Residue changes in a minibinder against a bacterial VRR-NUC domain-containing protein

The target is a VRR-NUC domain-containing protein from Bacteria, and the binder is a 90-residue minibinder.

Target sequence: MLESKIEAKVTEYAKKQGLLVYKFTSPNNKGVPDRIFIYKGNVFFIEFKSARGRFSKLQKFTIEQIKNNSIAVYTVRNVQHGIRIIKNYVDREKLY

Starting binder sequence: MSLRELNRQFAQALAELARLIKSFARAGLEEVAKKVAKFLLDAFFSFFASSSSSSEEDYEKNMKTLVKAVKELVKKAEKIREERKKKMKQ

In silico complex, binder last:
Amino acid sequence: MLESKIEAKVTEYAKKQGLLVYKFTSPNNKGVPDRIFIYKGNVFFIEFKSARGRFSKLQKFTIEQIKNNSIAVYTVRNVQHGIRIIKNYVDREKLY
Amino acid sequence: MSLRELNRQFAQALAELARLIKSFARAGLEEVAKKVAKFLLDAFFSFFASSSSSSEEDYEKNMKTLVKAVKELVKKAEKIREERKKKMKQ
């Protein structure tokens, strides 16, 4: 499945669940993950990759810097994985 | 300044923003947290959406300005939080 189709389906699900979703993609984006997600004080990124998608050295470095600052970054290669991540945040907040 | 160093500074600015958003949400101010997040991220993306170039020089300039803008907006959000604390003391 194309990376953009995975992104669209996961983003649609997240918005339906009430998450705030922003796209970081721009013509001059240099290594920043694709999308930021915000839900009830939780802030995290998802980087969407096709099954064979590779990370540049700058992407790897930037993801590590974000993780070192306690912001989660997930790599998602299929829709079901992305949905599971979103659902975990939604279900966690229902318990509290 | 290198792209790596710029992106390190971006990660640090995001961490400040994320902590602020979480603090509002934990204080029961979820609608304020959503407004702060939306305002800051709308400003953030308008910066990149207005860029007409993909050069490294334009990226560096835009990223430096963004990091500075995030820090200023965090300051404004802290003022809002302080004003609410004053109101609660009344």
């Amino acid at each position: 499945m194309l990376e953009s189709k995975i992104e669209a389906k996961v983003t649609e699900y997240a918005k339906k669940q009430g998450l705030l979703v922003y796209k970081f993609t721009s013509p001059n984006n240099k290594g920043v993950p694709d999308r930021i997600f915000i839900y009830k004080g939780n802030v995290f990124f998802i980087e969407f990759k096709s099954a064979r998608g590779r990370f540049s050295k700058l992407q790897k470095f930037t993801i590590e810097q974000i993780k070192n600052n306690s912001i989660a970054v997930y790599t998602v290669r299929n829709v079901q994985h992305g949905i599971r991540i979103i659902k975990n945040y939604v279900d966690r907040e229902k318990l509290y | 300044m290198s792209l790596r160093e710029l992106n390190r500074q971006f990660a640090q600015a995001l961490a400040e923003l994320a902590r602020l958003i979480k603090s509002f949400a934990r204080a029961g101010l979820e609608e304020v947290a959503k407004k702060v997040a939306k305002f800051l991220l709308d400003a953030f993306f308008s910066f990149f959406a207005s860029s007409s170039s993909s050069s490294e020089e334009d990226y560096e300039k835009n990223m430096k300005t963004l990091v500075k803008a995030v820090k200023e907006l965090v300051k404004k959000a802290e003022k809002i939080r302080e004003e609410r604390k004053k109101k609660m003391k009344q």

All structures here are computed models, and each verdict on binding is likewise a calculation, derived from how a structure prediction model judged the interface; nothing was measured.

The first design carried Phe44Ile/Phe47Leu, two changes in the binder's second helix, and it came out ahead of the starting design in the prediction. Phe44 had packed against target Phe24, whereas Ile44 held no steady contact. Residue 47 touched nothing on the target before or after. The gains lay nearby: the backbone of Phe48 hydrogen-bonded to target Ser26, Ser51 packed against target Asn28, and Asn62 hydrogen-bonded to Asn28. Two smaller side chains may have let this region settle closer, though the contacts do not prove it. Both changes were kept, making this design the reference.

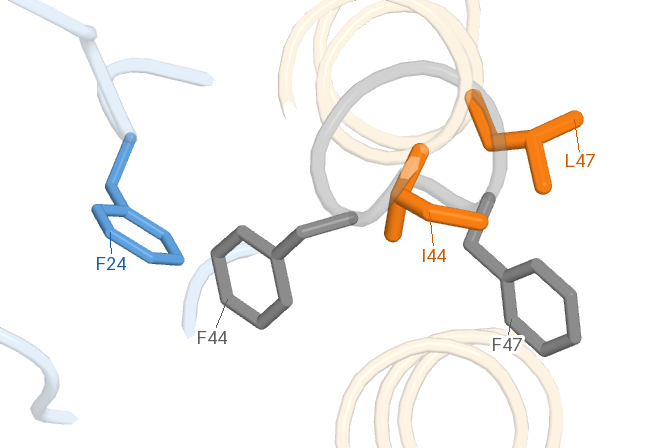
Close-up of Phe44Ile/Phe47Leu with target Phe24; the old side chains are gray, the new ones orange and the target blue. Throughout, dashed lines are the polar contacts of just the one model drawn; some don't hold up in repeat predictions, and the text doesn't count them.

Next came Ala15Gly/Lys22Arg, both in the first helix. This design was expected to be a stronger binder than the reference. Ala15 had packed on target Asn69, and Gly15 only grazed Asn69 and Ile71. Lys22 had packed on target Gly41; Arg22 kept its positive charge and made light contact with Gly41 and Asn42. Phe48 now packed on target Val32 but lost its bond to Ser26. The direct contacts became weaker, not stronger, so they do not explain the gain. Both changes were carried forward in the new reference.

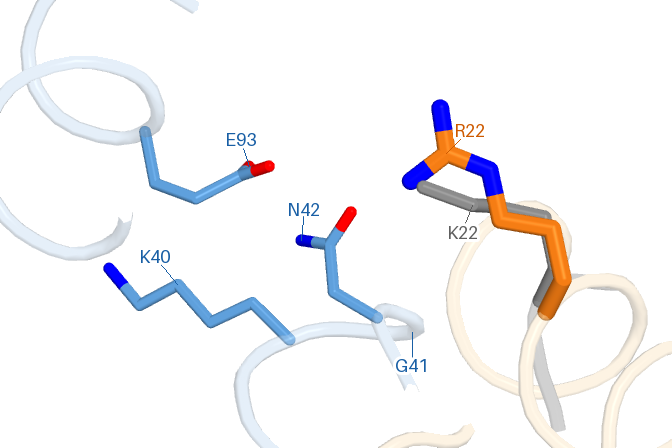
Close-up of Lys22Arg with target Lys40, Gly41, Asn42 and Glu93.

Phe48Leu/Ser50Thr altered the end of the second helix and the loop after it. The design fell far behind the reference in the prediction. In the reference, Phe48 packed on target Val32, while Ser50 had no steady contact. The model gave no reliable placement for the changed binder, so its new contacts cannot be read. Leucine is shorter than phenylalanine and may have filled the site less well, but the two changes were not separated. The reference stayed as it was.

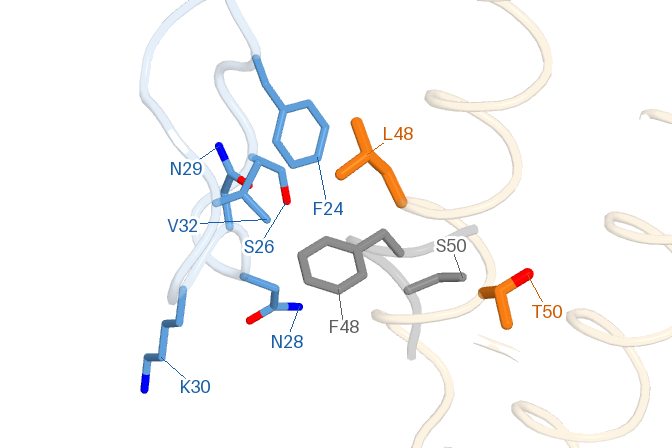
Close-up of Phe48Leu/Ser50Thr laid onto the reference's pose, with target Phe24, Ser26, Asn28, Asn29, Lys30 and Val32.

Phe10Thr/Lys34Glu, one change in each of the first two helices, came out level with the reference. Phe10 had packed on target Val32, and Thr10 lost that contact. Glu34 packed on target Leu20, where Lys34 had made only slight contact with Gly18 and Leu20, and Leu14 picked up target Phe24. These gains may have offset the loss of the aromatic ring. Neither change was kept.

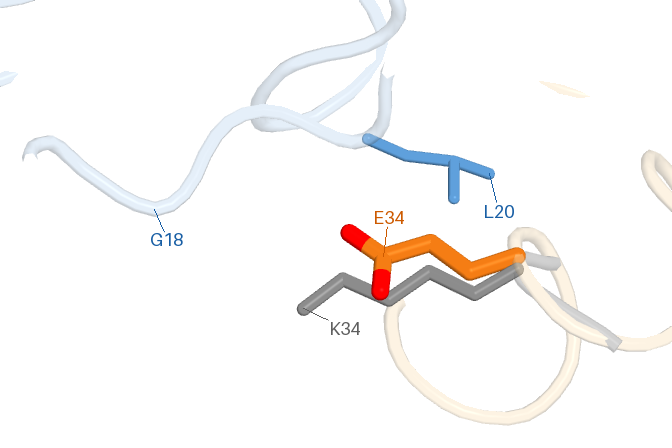
Close-up of Lys34Glu with target Gly18 and Leu20.

With Ile21Arg/Phe45Tyr, the design was expected to be a much weaker binder. Ile21, in the first helix, had packed on target Ile38, Gly41 and Val43; Phe45, in the second, had packed on target Phe24. No dependable pose emerged for the pair. A charged arginine is a poor substitute for a greasy side chain beside Ile38 and Val43, which is a likely reason, although the tyrosine's share is unknown. The reference was unchanged.

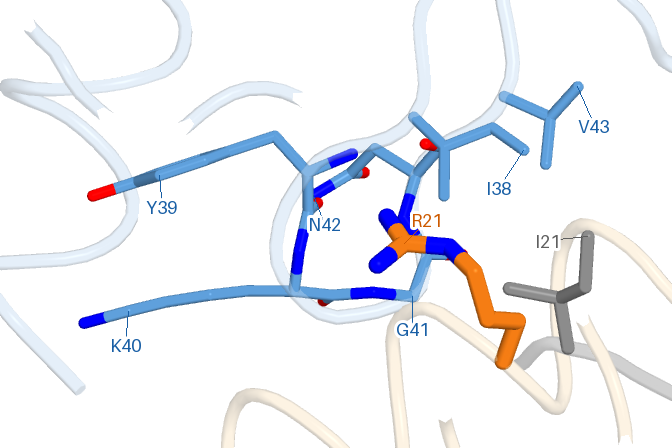
Close-up of Ile21Arg laid onto the reference's pose, with target Ile38, Tyr39, Lys40, Gly41, Asn42 and Val43.

Arg22Glu/Phe48Leu also left the design far behind in the prediction. Arg22 had lightly touched target Gly41 and Asn42, and Phe48 had packed on Val32. Again the model could not place the binder with confidence. The first change reversed a charge and the second shortened a hydrophobic side chain; either could have hurt, and this design cannot say which did. The reference was retained.

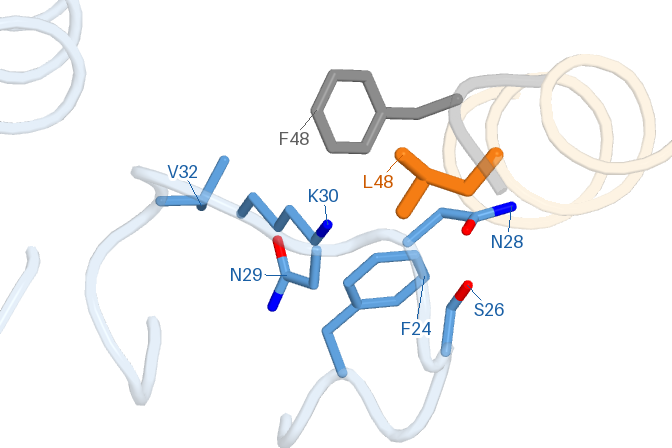
Close-up of Phe48Leu laid onto the reference's pose, with target Phe24, Ser26, Asn28, Asn29, Lys30 and Val32.

Glu30Asp/Phe48Met, both in the second helix, made essentially no difference to the prediction. The Glu30 side chain had hydrogen-bonded to the backbone of target Lys40 and packed on that residue; Asp30, one carbon shorter, made only faint contact with Lys40 and Gly41. Met48 still reached Val32, but lightly. Methionine is longer than leucine, which may be why it was tolerated here. The design did not replace the reference.

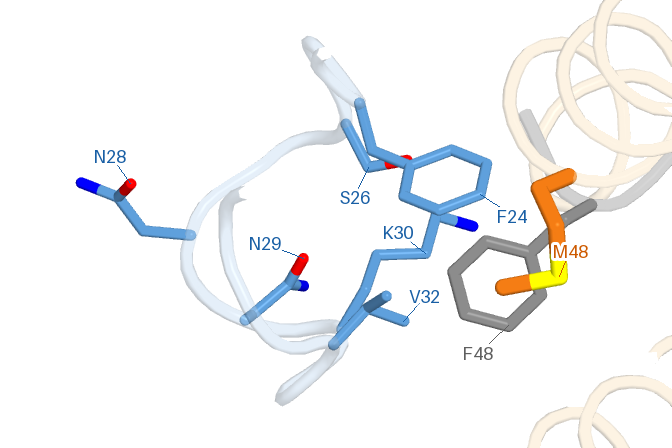
Close-up of Phe48Met with target Phe24, Ser26, Asn28, Asn29, Lys30 and Val32.

Ala18Trp/Ala49Glu put a large aromatic ring in the first helix and a negative charge in the loop after the second. It was predicted to bind far more weakly than the reference. Ala18 had packed on target Val43 and Ile71, and Ala49 had brushed Ser26 and Asn28. The changed binder had no trustworthy pose. Tryptophan is much bulkier than alanine and probably did not fit, though the glutamate may have contributed. Neither change was adopted.

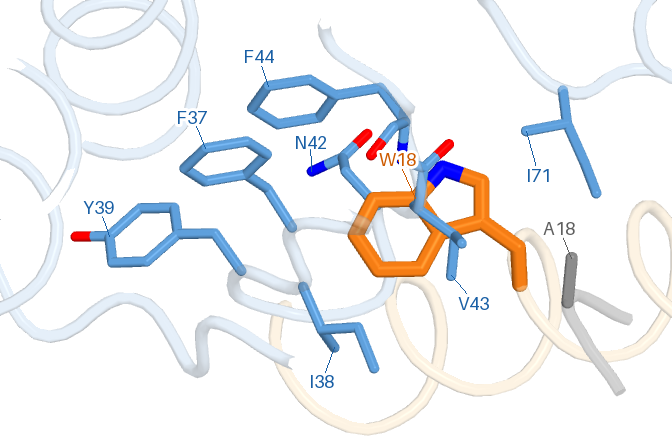
Close-up of Ala18Trp laid onto the reference's pose, with target Phe37, Ile38, Tyr39, Asn42, Val43, Phe44 and Ile71.

A gentler enlargement at the same position was paired with a charge reversal in Ala18Val/Arg22Glu. This design, too, came out far behind. Ala18 had lain against target Val43 and Ile71, with Arg22 near Gly41 and Asn42, and the model again found no pose to rely on. Even valine's modest extra bulk may have been too much at position 18, but the loss of positive charge at 22 is an equally open explanation. The reference stood.

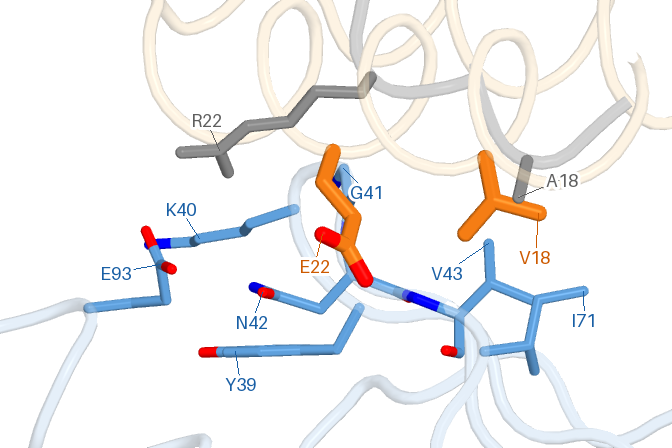
Close-up of Ala18Val/Arg22Glu laid onto the reference's pose, with target Tyr39, Lys40, Gly41, Asn42, Val43, Ile71 and Glu93.

Phe10His/Phe48Leu changed two aromatic residues that both packed on target Val32. The design was expected to be a far weaker binder. Here the contacts could be read: His10 held nothing steadily, and Leu48 packed on target Asn29 instead of Val32. Leu14 gained Phe24, which evidently did not compensate. Losing hydrophobic cover over Val32 from both residues is a plausible cause. The reference was not updated.

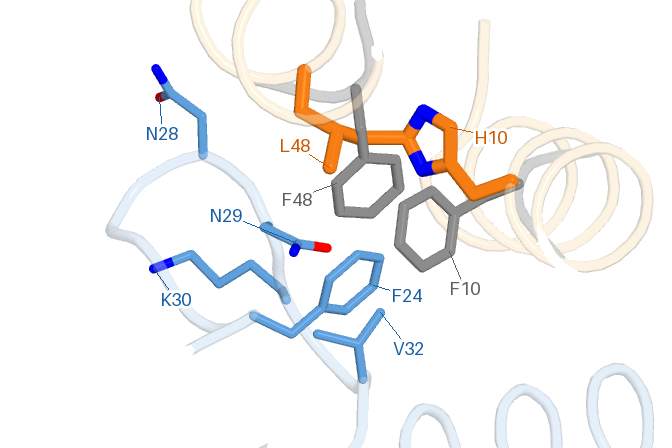
Close-up of Phe10His/Phe48Leu with target Phe24, Asn28, Asn29, Lys30 and Val32.

Phe10His/Glu30Asn fared no better, landing far behind the reference in the prediction. Phe10 had packed on Val32, and Glu30 had both packed on Lys40 and hydrogen-bonded to its backbone. The new binder could not be placed reliably. Asparagine removes a negative charge near a positive lysine, which may have mattered, but histidine was present as well. Both changes were dropped.

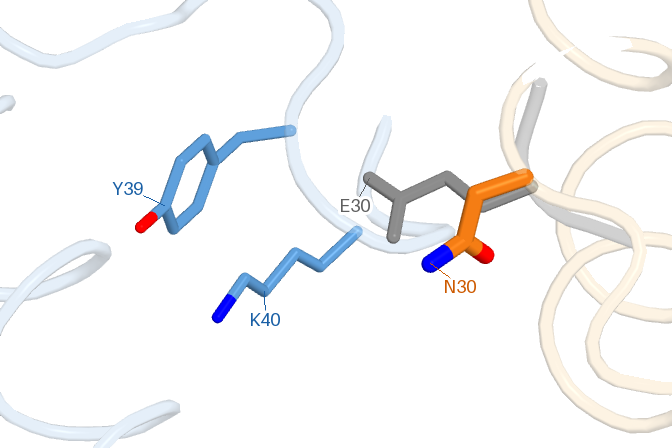
Close-up of Glu30Asn laid onto the reference's pose, with target Tyr39 and Lys40.

In Ala25Arg/Lys38Ala, a long charged side chain entered the first helix and another left the second. The design was predicted to be a much weaker binder, even though Arg25 formed a hydrogen bond to the backbone of target Lys40 and a salt bridge with target Glu93. Ala38 lost the packing of Lys38 on Leu20. The whole pose shifted: Ile21 lost Ile38 and Val43, and Glu30 lost its bond to Lys40, while Tyr59 packed on Lys30. The new polar contacts probably cost too much hydrophobic packing. The reference remained in place.

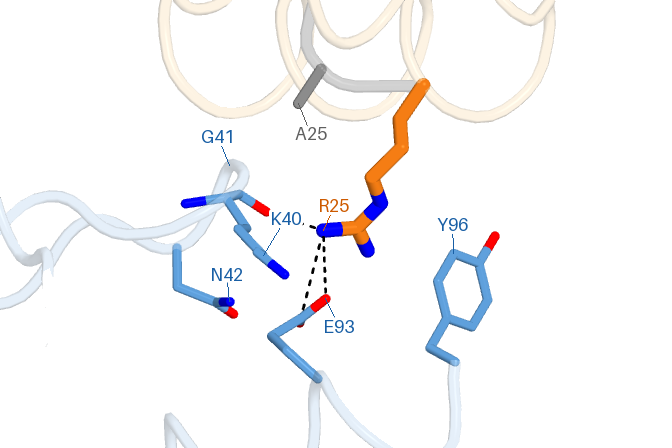
Close-up of Ala25Arg with target Lys40, Gly41, Asn42, Glu93 and Tyr96.

Ala18Ile/Arg22Ile placed two branched hydrophobic residues in the first helix, and the design dropped far behind. The starting contacts were those of Ala18 with Val43 and Ile71 and of Arg22 with Gly41 and Asn42; no confident arrangement replaced them. Extra bulk at 18 and a lost charge at 22 are both reasonable suspects. Nothing was carried forward.

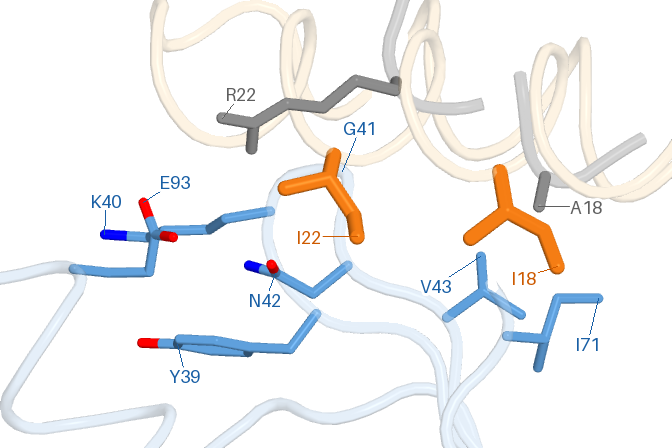
Close-up of Ala18Ile/Arg22Ile laid onto the reference's pose, with target Tyr39, Lys40, Gly41, Asn42, Val43, Ile71 and Glu93.

Phe48Leu/Ser52Trp was likewise expected to bind far more weakly. Leu48 merely skimmed target Phe24 and no longer packed on Val32. Trp52, in the loop, made no steady contact, where Ser52 had lightly touched Asn28. The pose moved; Ile44 gained Phe24, and Glu30 lost its bond to Lys40. The shorter leucine again offers a plausible reason, with the exposed bulk of tryptophan another. The reference was kept.

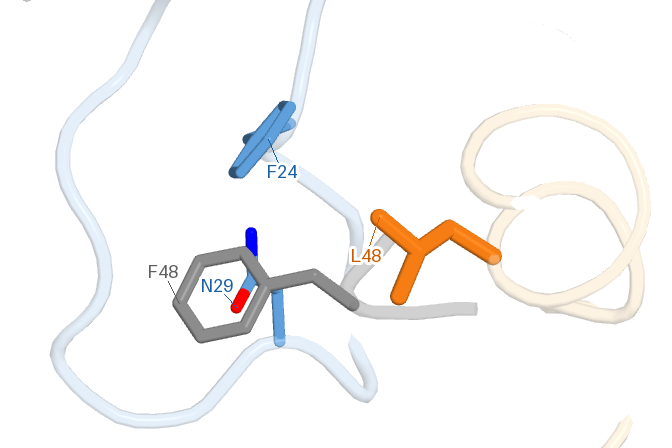
Close-up of Phe48Leu, with the old binder laid onto the new pose and target Phe24 and Asn29 drawn.

Arg8Lys/Ala25Met, both in the first helix, matched the reference in the prediction. Lys8 preserved both the charge and the packing on target Gln65. Met25 packed on Lys40 and Gly41, which Ala25 had barely met. Lys34 gained Leu20 and Lys38 gained Tyr22, but Ile21 lost Gly41 and Val43, and Glu30 lost its bond to Lys40. Gains and losses seem to have balanced. The reference did not change.

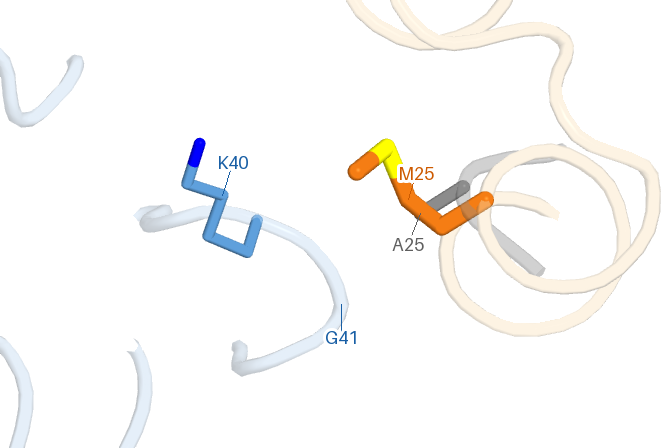
Close-up of Ala25Met with target Lys40 and Gly41.

Arg8Ser/Asp42Asn came out ahead of the reference in the prediction. Ser8, in the first helix, packed on target Phe61 and Gln65 and hydrogen-bonded to Gln65, where Arg8 had only packed on Gln65. Asn42, in the second helix, lost every steady contact Asp42 had made with target Tyr22, including hydrogen bonds. Glu30 also let go of Lys40. The small, polar serine may suit Gln65 better, but the share of each change is unresolved. Both were kept.

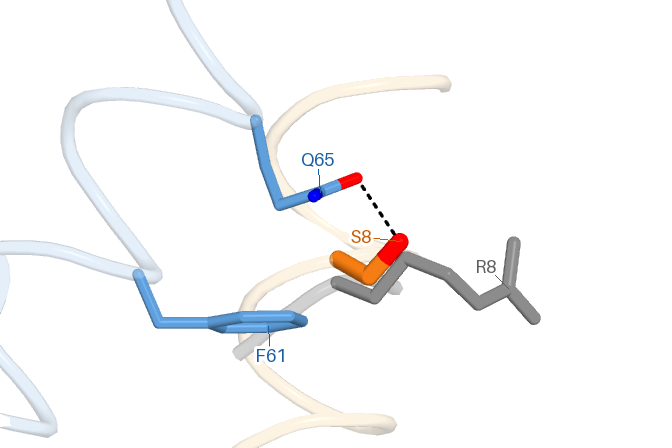
Close-up of Arg8Ser with target Phe61 and Gln65.

This last design was the best overall, and it was predicted to be a far stronger binder than the starting one. It combines Phe44Ile/Phe47Leu, Ala15Gly/Lys22Arg and Arg8Ser/Asp42Asn.

Final binder sequence: MSLRELNSQFAQALGELARLIRSFARAGLEEVAKKVAKFLLNAIFSLFASSSSSSEEDYEKNMKTLVKAVKELVKKAEKIREERKKKMKQ

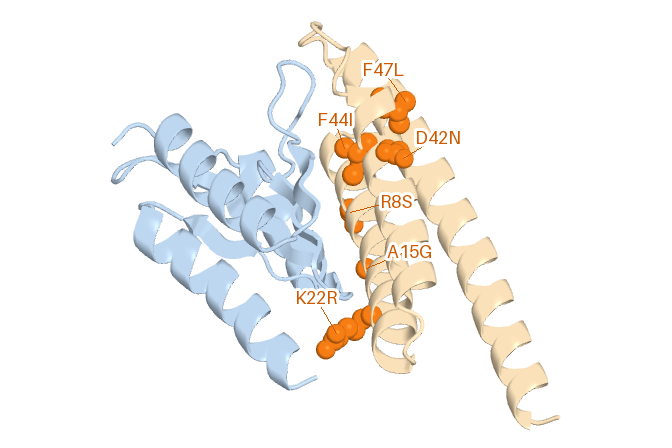
The whole final complex, with the target pale blue, the binder pale orange and the side chains that differ from the start shown as orange spheres.

What the predictions favor for this target is a hydrophobic core with polar contacts around it. In the first helix, Leu14, Ala18 and Ile21 face target Phe45, Val43, Ile71 and Gly41. Position 18 is best left as alanine: valine, isoleucine and tryptophan all accompanied large losses, though never alone. Position 21 should stay hydrophobic, with the caution that arginine was tried only alongside another change. A positive charge is the safer choice at 22, since glutamate and isoleucine appeared only in failing pairs. At 8, serine is favored beside Gln65, and lysine was tolerated.

In the second helix, Leu41, Ile44, Phe45 and Phe48 cover target Leu20, Tyr22, Phe24 and Ile38. Phenylalanine is the best-supported choice at 48; leucine there always accompanied a large loss, while methionine was tolerated once. Phe10 also packs on Phe24, yet threonine was tolerated in one pair, so this position looks less strict. Polar residues suit the edge: Asn7 and Tyr59 bond to the backbone of Lys30, and Ser51, Ser53 and Asn62 meet Asn28. Contacts from Glu30 to Lys40 and from residue 42 to Tyr22 appear dispensable, since the best design lacks them. Above all, a new salt bridge, such as Arg25 with Glu93, should not be bought at the cost of hydrophobic packing.